The target is an Hpt domain-containing protein from an unclassified Paracoccus, and the binder is an antibody Fv.

Target sequence: MLDWGRIHELREEVGEDEFSLILDLFLDEVEGVVMRLAGREPARLASDLHFLVGCARNLGFRSFDRICVRSERLACNDRADEIRLDELIACYASSKRALFQGLQADQLGEGRWRA

Starting binder: VH: QVQLQQSGAELVKPGASVKLSCKASGYNFLFYPLYWVKQRPGQGLEWIGEINPLTGKTNFNEKFKSKATLTVDKSSSTAYMQLSSLTSEDSAVYYCTRDAPNEYWGQGTLVTVSA VL: DIQMTQSPASLSVSVGETVTITCRASENIGKRLAWYQQKQGKSPQLLVYAASNLEDGVPSRFSGSGSGTQYSLKINSLQSEDFGSYYCQHFSDDSRTFGGGTKLEIK

The predicted pose of the binder on its target:
């Protein structure tokens, strides 16, 4: 579901002191895009999904990356009606929950990222 | 409104360097990659590279890897491109753009390299 | 890198005519293709993304089509404001290749 190697790399790239704030702001931006997908014109859906692929890779959301890539491909090939937005939203929500659970466990010194 | 405001025209000598700026407004600068495009007079468009403002990570067209350096100033929402070892082939209009495909474009900066 | 071959390089046409501009990719690009219009002295403007989706405000006389390696932009009933240069572009995570452009001139 998550790439913890990438998540720790992101933390280093943005800085320890800024990571929590930047993460919250970034997730707020991503959620704004995710929540508008259901109302999006098919003509614009591909660009939103392309943005979400980039976000998923920045965050290390491996499962979300895969579902966004599949959905973008469908949107680009006039198959937008086959996109499972419910699965996409659920995948994002699960990824976010796993991220914060893992960050909390790391803060407590448990270190169970891949387990 | 998304706006990309580029710096003014540059007249420079061969062998020198120049630093171009692109100030972004109307959106969350850190979360959208910025792209740079070259257009020589009377010629087509060439992609130079992109920068992730959040991480500073760059990706380049191989042709431009040794020519261009991309940076950002997060606090001023400004992207920079430095062009080094200038020759007459570097005389062009340079654009900054956002999104893939490129929906938002700066107005361009003319660079003239003249002995 | 993926190469984009655009044709014709220039075209002289009259208002009211129908124009077709083509773009060939060196490999299958999965409709990850955009079309831009650039008027003299201005920045390019996005017309079409994902091969066939018109940008907001683009007149319905414009249409994009194609798949795989072959793509086209069609302008029905050309208007005087349509003269300028047109570019195709392939886009991906690590590649942004433009076609060579088509200059559309008044006859």

The site is mostly helical. It combines hydrophobic and aromatic residues, including Val14, Leu25, Phe26, His50 and Phe51, with charged ones such as Glu29, Arg44 and Glu72. Binder residues are marked VH or VL, and unmarked residues belong to the target. Numbering runs sequentially along each chain, following no antibody scheme.

Every structure and outcome here is a computational prediction, with nothing measured in a lab. Each mutant is made from and compared with the parent, the best design so far.

## Mutant 1

Q: VH Leu30 grazes Ile22, and VH Ala100 rests against His50. Is the predicted effect of VH Leu30Ser + VH Ala100Pro on affinity positive, negative or null?

A: Strongly negative, so the parent stays. No reliable bound arrangement emerges. Proline may distort CDR-H3, or serine may deprive CDR-H1 of support, but the two effects cannot be separated.

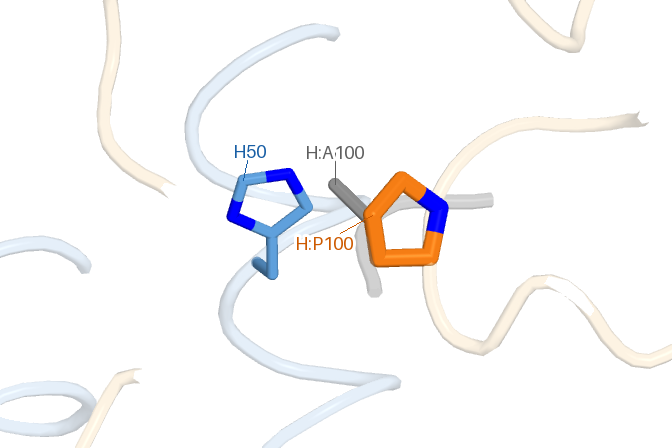
VH Ala100Pro beside His50, with the old side chain gray, the new one orange and the target blue. Each close-up shows one of several predicted models, with close polar atoms joined by dashes; the text counts only contacts that most of the models share.

## Mutant 2

Q: VH Leu54 nestles against Val14 and Phe26, while VL Arg32 forms a salt bridge with Glu72. What is the expected impact of VH Leu54Gly + VL Arg32His on binding strength?

A: Predicted strength falls sharply, and the binder cannot be placed with confidence. Glycine removes a hydrophobic side chain, and histidine is shorter than arginine and mostly neutral. Either could be responsible.

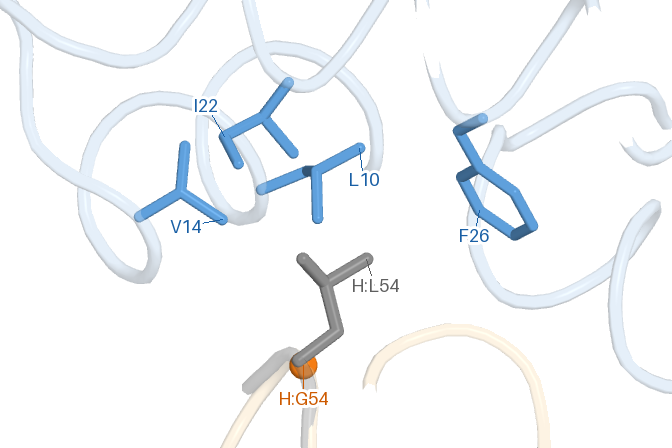
VH Leu54Gly, overlaid on the parent's pose, with Leu10, Val14, Ile22 and Phe26.

## Mutant 3

Q: VH Phe31 lies against Leu25, Phe26 and Glu29. Framework residue VL Tyr49 contacts Ala43 and Arg44 and hydrogen-bonds to their backbone. Does VH Phe31Tyr + VL Tyr49Trp weaken the modelled interaction?

A: Yes, it is predicted to weaken greatly, leaving no dependable pose. Both swaps stay aromatic, but an added hydroxyl may suit the hydrophobic patch poorly, or the larger tryptophan may not fit.

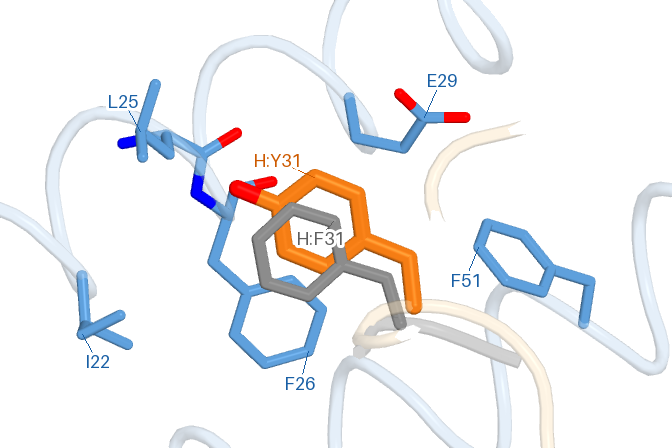
VH Phe31Tyr, overlaid on the parent's pose, with Ile22, Leu25, Phe26, Glu29 and Phe51.

## Mutant 4

Q: VL Gly30 lightly touches Cys76 and Asn77, and VL Ser52 just reaches Asp78. Gain, loss or no change from VL Gly30Lys + VL Ser52Asp?

A: A large predicted loss, with the complex left uncertain. Repulsion is plausible for either swap: aspartate would sit near Asp78, and lysine on the side of the site bearing Arg73.

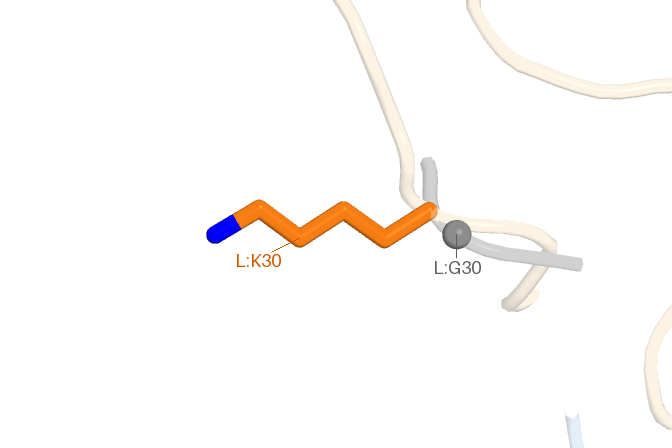
VL Gly30Lys, with no target residue near enough to draw.

## Mutant 5

Q: VH Asn28, in CDR-H1, brushes Glu29. True or false: VH Asn28Thr is predicted to make a weaker binder?

A: True, much weaker in the prediction, with no trustworthy pose. So faint a contact hardly explains this. Perhaps branched threonine changes the loop's shape.

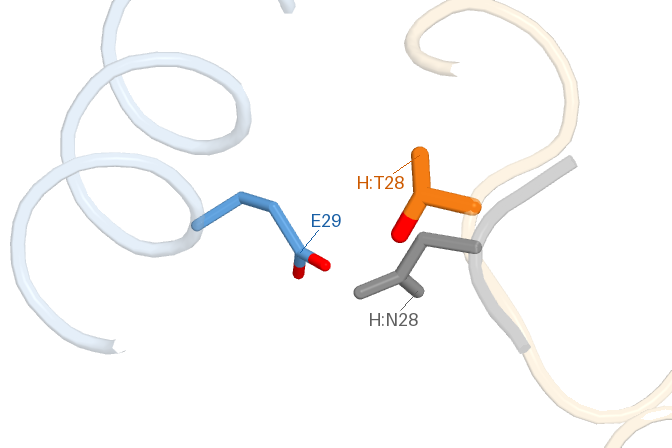
VH Asn28Thr beside Glu29.

## Mutant 6

Q: VH Ala100 contacts His50, and VL Asn53 leans on Ala43. With VH Ala100Ser + VL Asn53Asp, does the binder hold the target any differently?

A: Not really; predicted binding is about the same, and the parent stays. The serine skims Ser47, His50 and Phe51, and the aspartate skims Ala43 and Ala46. VH Lys74 gains a hydrogen bond to the Glu13 backbone, while VL loses its Glu72 salt bridge and packing against Cys76 and Asn77. The contacts do not explain why these losses cost so little.

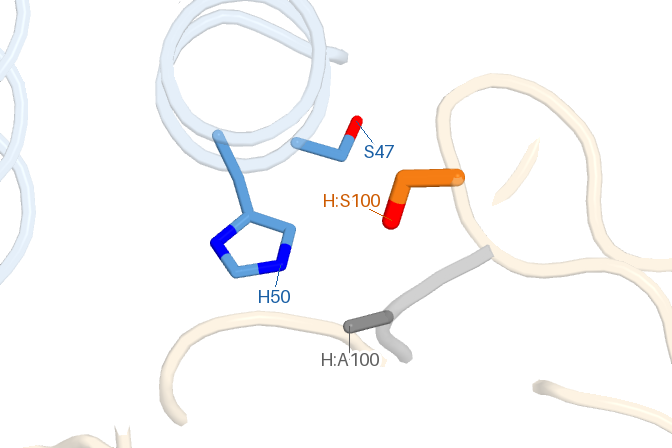
VH Ala100Ser with Ser47 and His50, the parent overlaid on the mutant's pose.

## Mutant 7

Q: VH Leu54, in CDR-H2, sits against Val14 and Phe26. Is the computed effect of VH Leu54Ile on affinity positive, negative or null?

A: Negative by a wide margin, and no convincing complex forms. Isoleucine is similarly hydrophobic but branches nearer the backbone, which suggests that this patch needs leucine's shape.

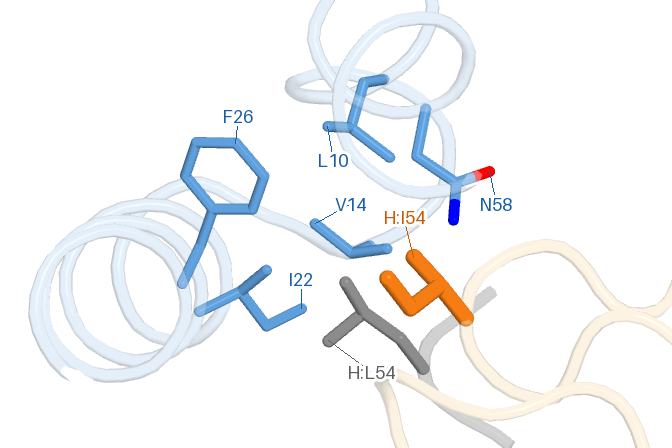
VH Leu54Ile among Leu10, Val14, Ile22, Phe26 and Asn58.

## Mutant 8

Q: VH Thr55, in CDR-H2, rests on Glu13. How does VH Thr55Asn affect predicted binding strength?

A: It is essentially unaffected, and the swap is not kept. Asparagine retains the Glu13 contact and adds a hydrogen bond, but VH Leu54 loses its packing against Phe26. These changes may cancel.

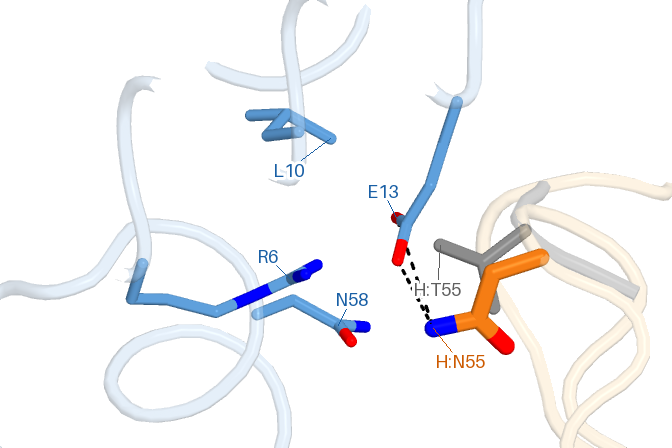
VH Thr55Asn with Arg6, Leu10, Glu13 and Asn58.

## Mutant 9

Q: VH Leu30 makes only glancing contact with Ile22. Does VH Leu30Trp weaken the modelled interaction?

A: Yes, severely, and the binder's placement becomes unreliable. Tryptophan may crowd the interface or unsettle CDR-H1, where leucine could have a structural role.

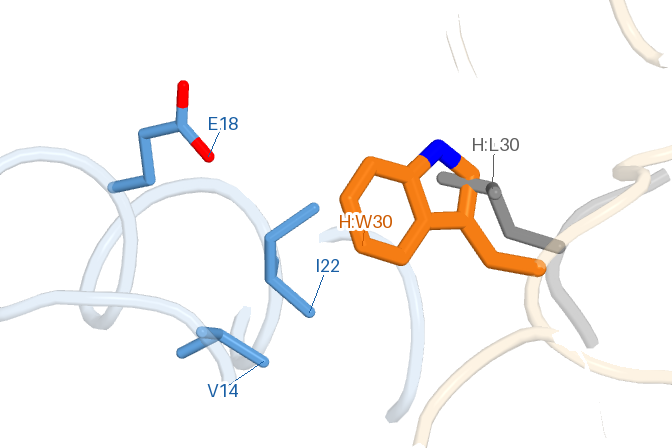
VH Leu30Trp near Val14, Glu18 and Ile22.

## Mutant 10

Q: VH Asn28 grazes Glu29, while VH Tyr32 hydrogen-bonds to Glu29 and presses against it and Phe51. Gain, loss or no change from VH Asn28Ile + VH Tyr32Asp?

A: A heavy predicted loss, without a credible pose. Together the swaps remove two hydrogen-bond donors and an aromatic ring, and put a negative charge near Glu29. Any of these could contribute.

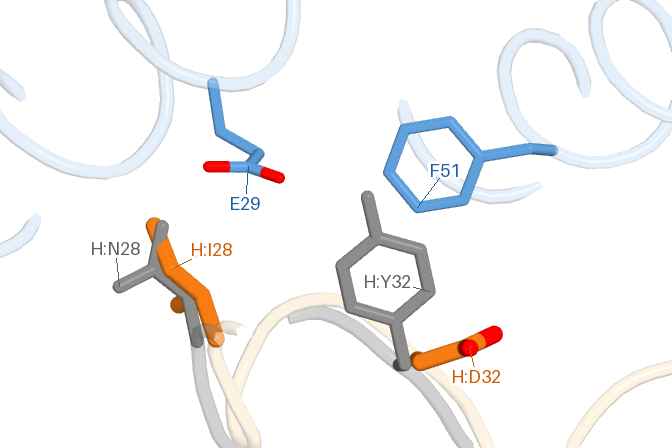
VH Asn28Ile + VH Tyr32Asp, overlaid on the parent's pose, with Glu29 and Phe51.

## Mutant 11

Q: In CDR-L2, VL Asn53 contacts Ala43 and VL Asp56 forms a salt bridge with Arg44. True or false: VL Asn53Met + VL Asp56Gln is expected to make a weaker binder?

A: False; predicted binding barely shifts, and the parent stays. Methionine brushes Pro42 and Ala75, while glutamine finds no lasting partner. This salt bridge therefore seems dispensable.

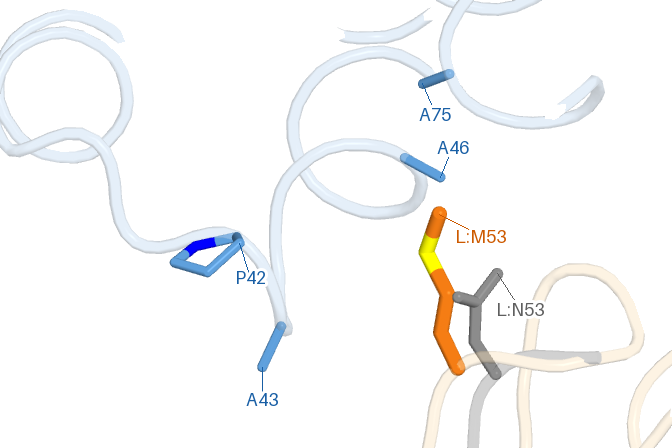
VL Asn53Met with Pro42, Ala43, Ala46 and Ala75.

## Mutant 12

Q: VH Asn102, in CDR-H3, has no persistent contact with the target. With VH Asn102Asp, does the binder hold on any differently?

A: Yes, it is predicted to hold on better, and this mutant becomes the parent. The aspartate also lacks a steady partner, but neighbouring VH Pro101 now packs against Phe51. The swap may reposition the loop, or its charge may complement the target's arginines from a distance.

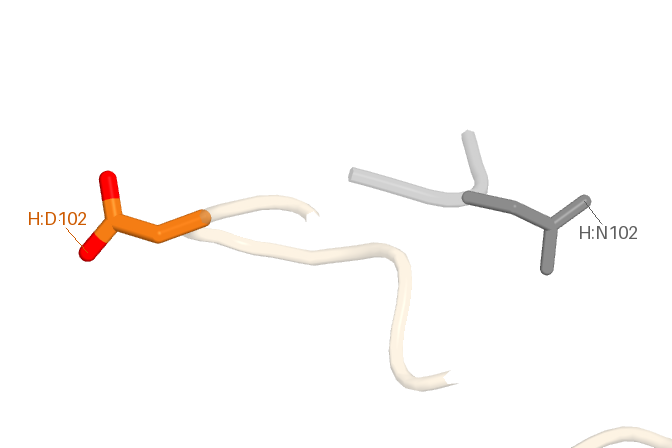
VH Asn102Asp, the parent overlaid on the mutant's pose, with no target residue near enough to draw.

## Mutant 13

Q: VL Leu54, in CDR-L2, just reaches Arg44. Is the predicted effect of VL Leu54Gln on affinity positive, negative or null?

A: Null, or nearly so, and the swap is dropped. Glutamine touches Arg44 just as lightly, suggesting that this peripheral side chain contributes little.

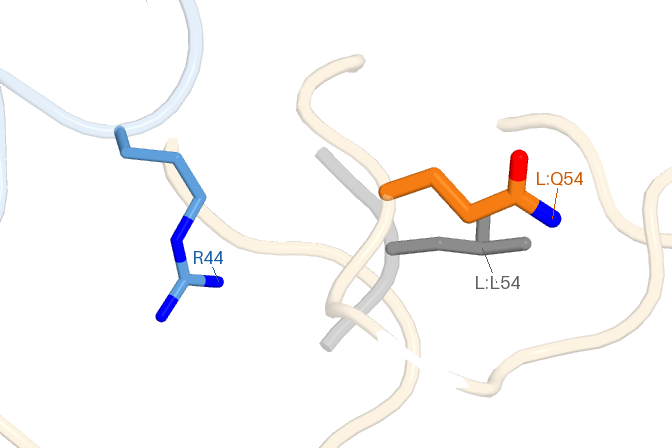
VL Leu54Gln beside Arg44.

## Mutant 14

Q: In the current parent, VH Ala100 skims Ser47, His50 and Phe51, and VL Gly30 skims Cys76 and Asn77. What is the impact of VH Ala100Leu + VL Gly30Asp on computed binding strength?

A: Computed strength increases, and both swaps join the parent. Leucine packs against all three residues that alanine only approached. Aspartate forms a salt bridge with Arg73 and a hydrogen bond to Asn77. Better filling and complementary charge probably help, though neither swap is tested alone.

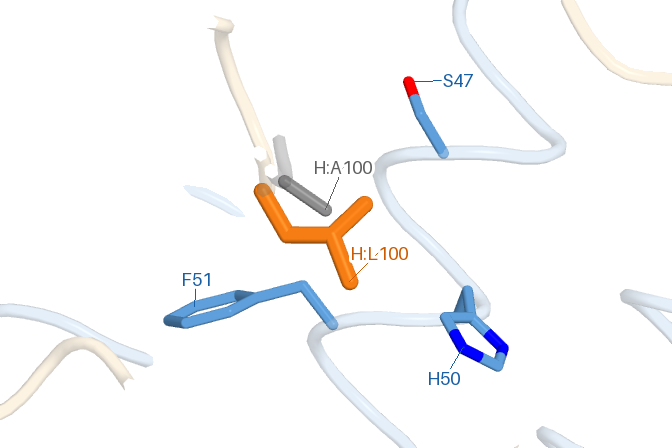
VH Ala100Leu with Ser47, His50 and Phe51.

## Mutant 15

Q: VH Thr55 still lies against Glu13. Does VH Thr55Ser weaken the modelled interaction?

A: No, it is essentially unaffected, and the parent stays. Lacking threonine's methyl group, serine only grazes Glu13, while VH Leu54 gains contact with Leu10. This position appears tolerant of small polar residues.

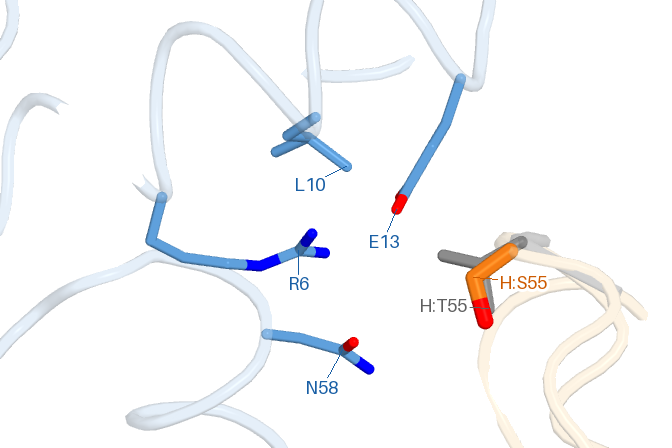
VH Thr55Ser with Arg6, Leu10, Glu13 and Asn58.

## Mutant 16

Q: VL Phe91, in CDR-L3, presses against His50. Gain, loss or no change from VL Phe91Tyr?

A: A large predicted loss. Tyrosine still meets His50, VL Asp30 gains packing against Arg73, and VL Tyr49 and VL Asn53 gain hydrogen bonds to the Ala43 backbone. However, VH Leu100 loses contact with Ser47, VH Pro101 with Asp48, and VH Asp102 loses a salt bridge that this parent makes with Arg36. The extra hydroxyl may displace CDR-H3.

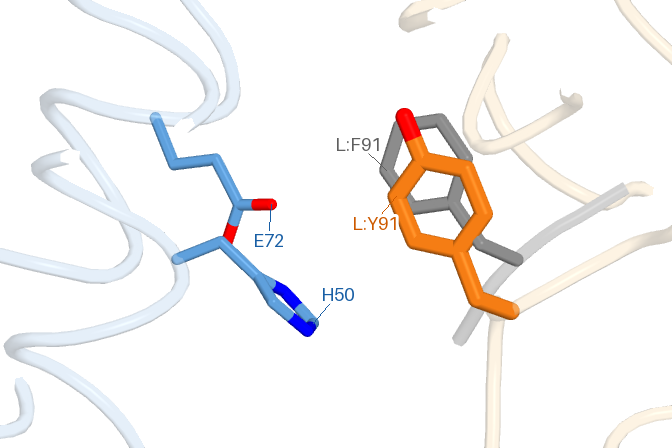
VL Phe91Tyr with His50 and Glu72.

## Mutant 17

Q: VH Phe31 covers Leu25, Phe26 and Glu29. True or false: VH Phe31Lys is predicted to make a weaker binder?

A: True, far weaker in the prediction, with no well-defined complex. Lysine could in principle pair with Glu29, but it probably cannot replace a nonpolar ring against Leu25 and Phe26.

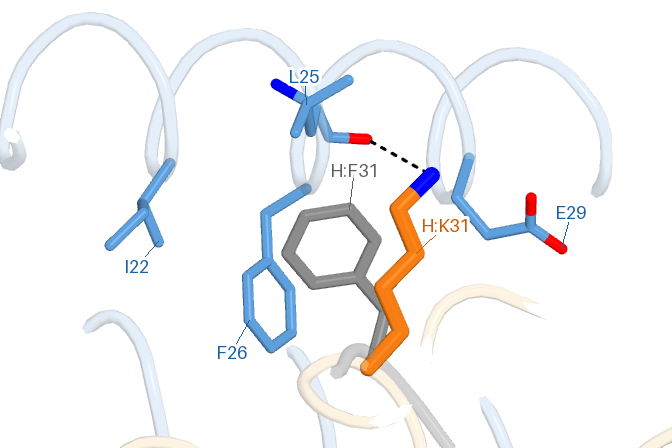
VH Phe31Lys with Ile22, Leu25, Phe26 and Glu29.

## Mutant 18

Q: VL Asp93, in CDR-L3, forms a salt bridge with Arg57 but lies near the like-charged Glu72. With VL Asp93Tyr, does the binder hold on any differently?

A: Yes, its predicted hold improves, and the swap is kept. Tyrosine lies against His50, Val53 and Glu72 and hydrogen-bonds to Glu72, while VH Leu54 gains contact with Leu10. Added packing and relief of repulsion apparently outweigh the lost salt bridge.

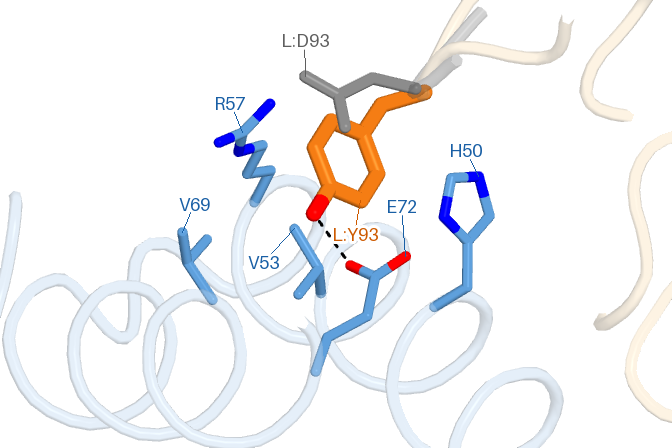
VL Asp93Tyr with His50, Val53, Arg57, Val69 and Glu72.

## The resulting design

The best design carries VH Ala100Leu + VH Asn102Asp + VL Gly30Asp + VL Asp93Tyr. It is predicted to bind far better than the starting design, with a confidently modelled interface.

Final binder: VH: QVQLQQSGAELVKPGASVKLSCKASGYNFLFYPLYWVKQRPGQGLEWIGEINPLTGKTNFNEKFKSKATLTVDKSSSTAYMQLSSLTSEDSAVYYCTRDLPDEYWGQGTLVTVSA VL: DIQMTQSPASLSVSVGETVTITCRASENIDKRLAWYQQKQGKSPQLLVYAASNLEDGVPSRFSGSGSGTQYSLKINSLQSEDFGSYYCQHFSYDSRTFGGGTKLEIK

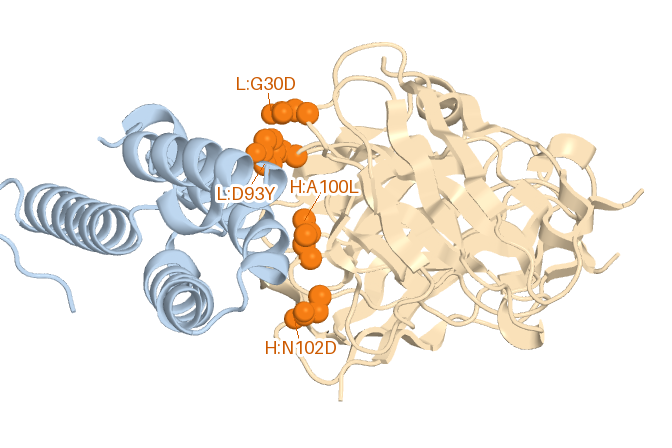
The final complex, with the target pale blue, the binder pale orange and side chains that differ from the start as orange spheres.

## What this target wants

The predictions favor closely fitted nonpolar side chains on two patches. On one, VH Phe31 meets Leu25 and Phe26, and VH Leu54 meets Leu10, Val14 and Phe26. On the other, VH Leu100, VH Pro101, VL Phe91 and VL Tyr93 gather around His50 and Phe51.

Around these patches, they favor complementary polar groups. Acidic residues face the arginines: VH Asp102 pairs with Arg40 and Arg44 in the final model, VL Glu55 with Arg44, and VL Asp30 with Arg73. Donors and basic residues face the glutamates: VH Asn28 and VH Tyr32 at Glu29, VL Arg32 and VL Tyr93 at Glu72, and VH Lys57 at Glu9 and Glu13. VH position 55 and VL positions 53, 54 and 56 tolerate the swaps tried, without benefit.

The predictions argue against altered branching at VH Leu54, a hydroxyl on VL Phe91 and lysine in place of VH Phe31. They also favor leaving VH Asn28 and VH Leu30 alone, since even lightly touching CDR-H1 residues prove sensitive to change.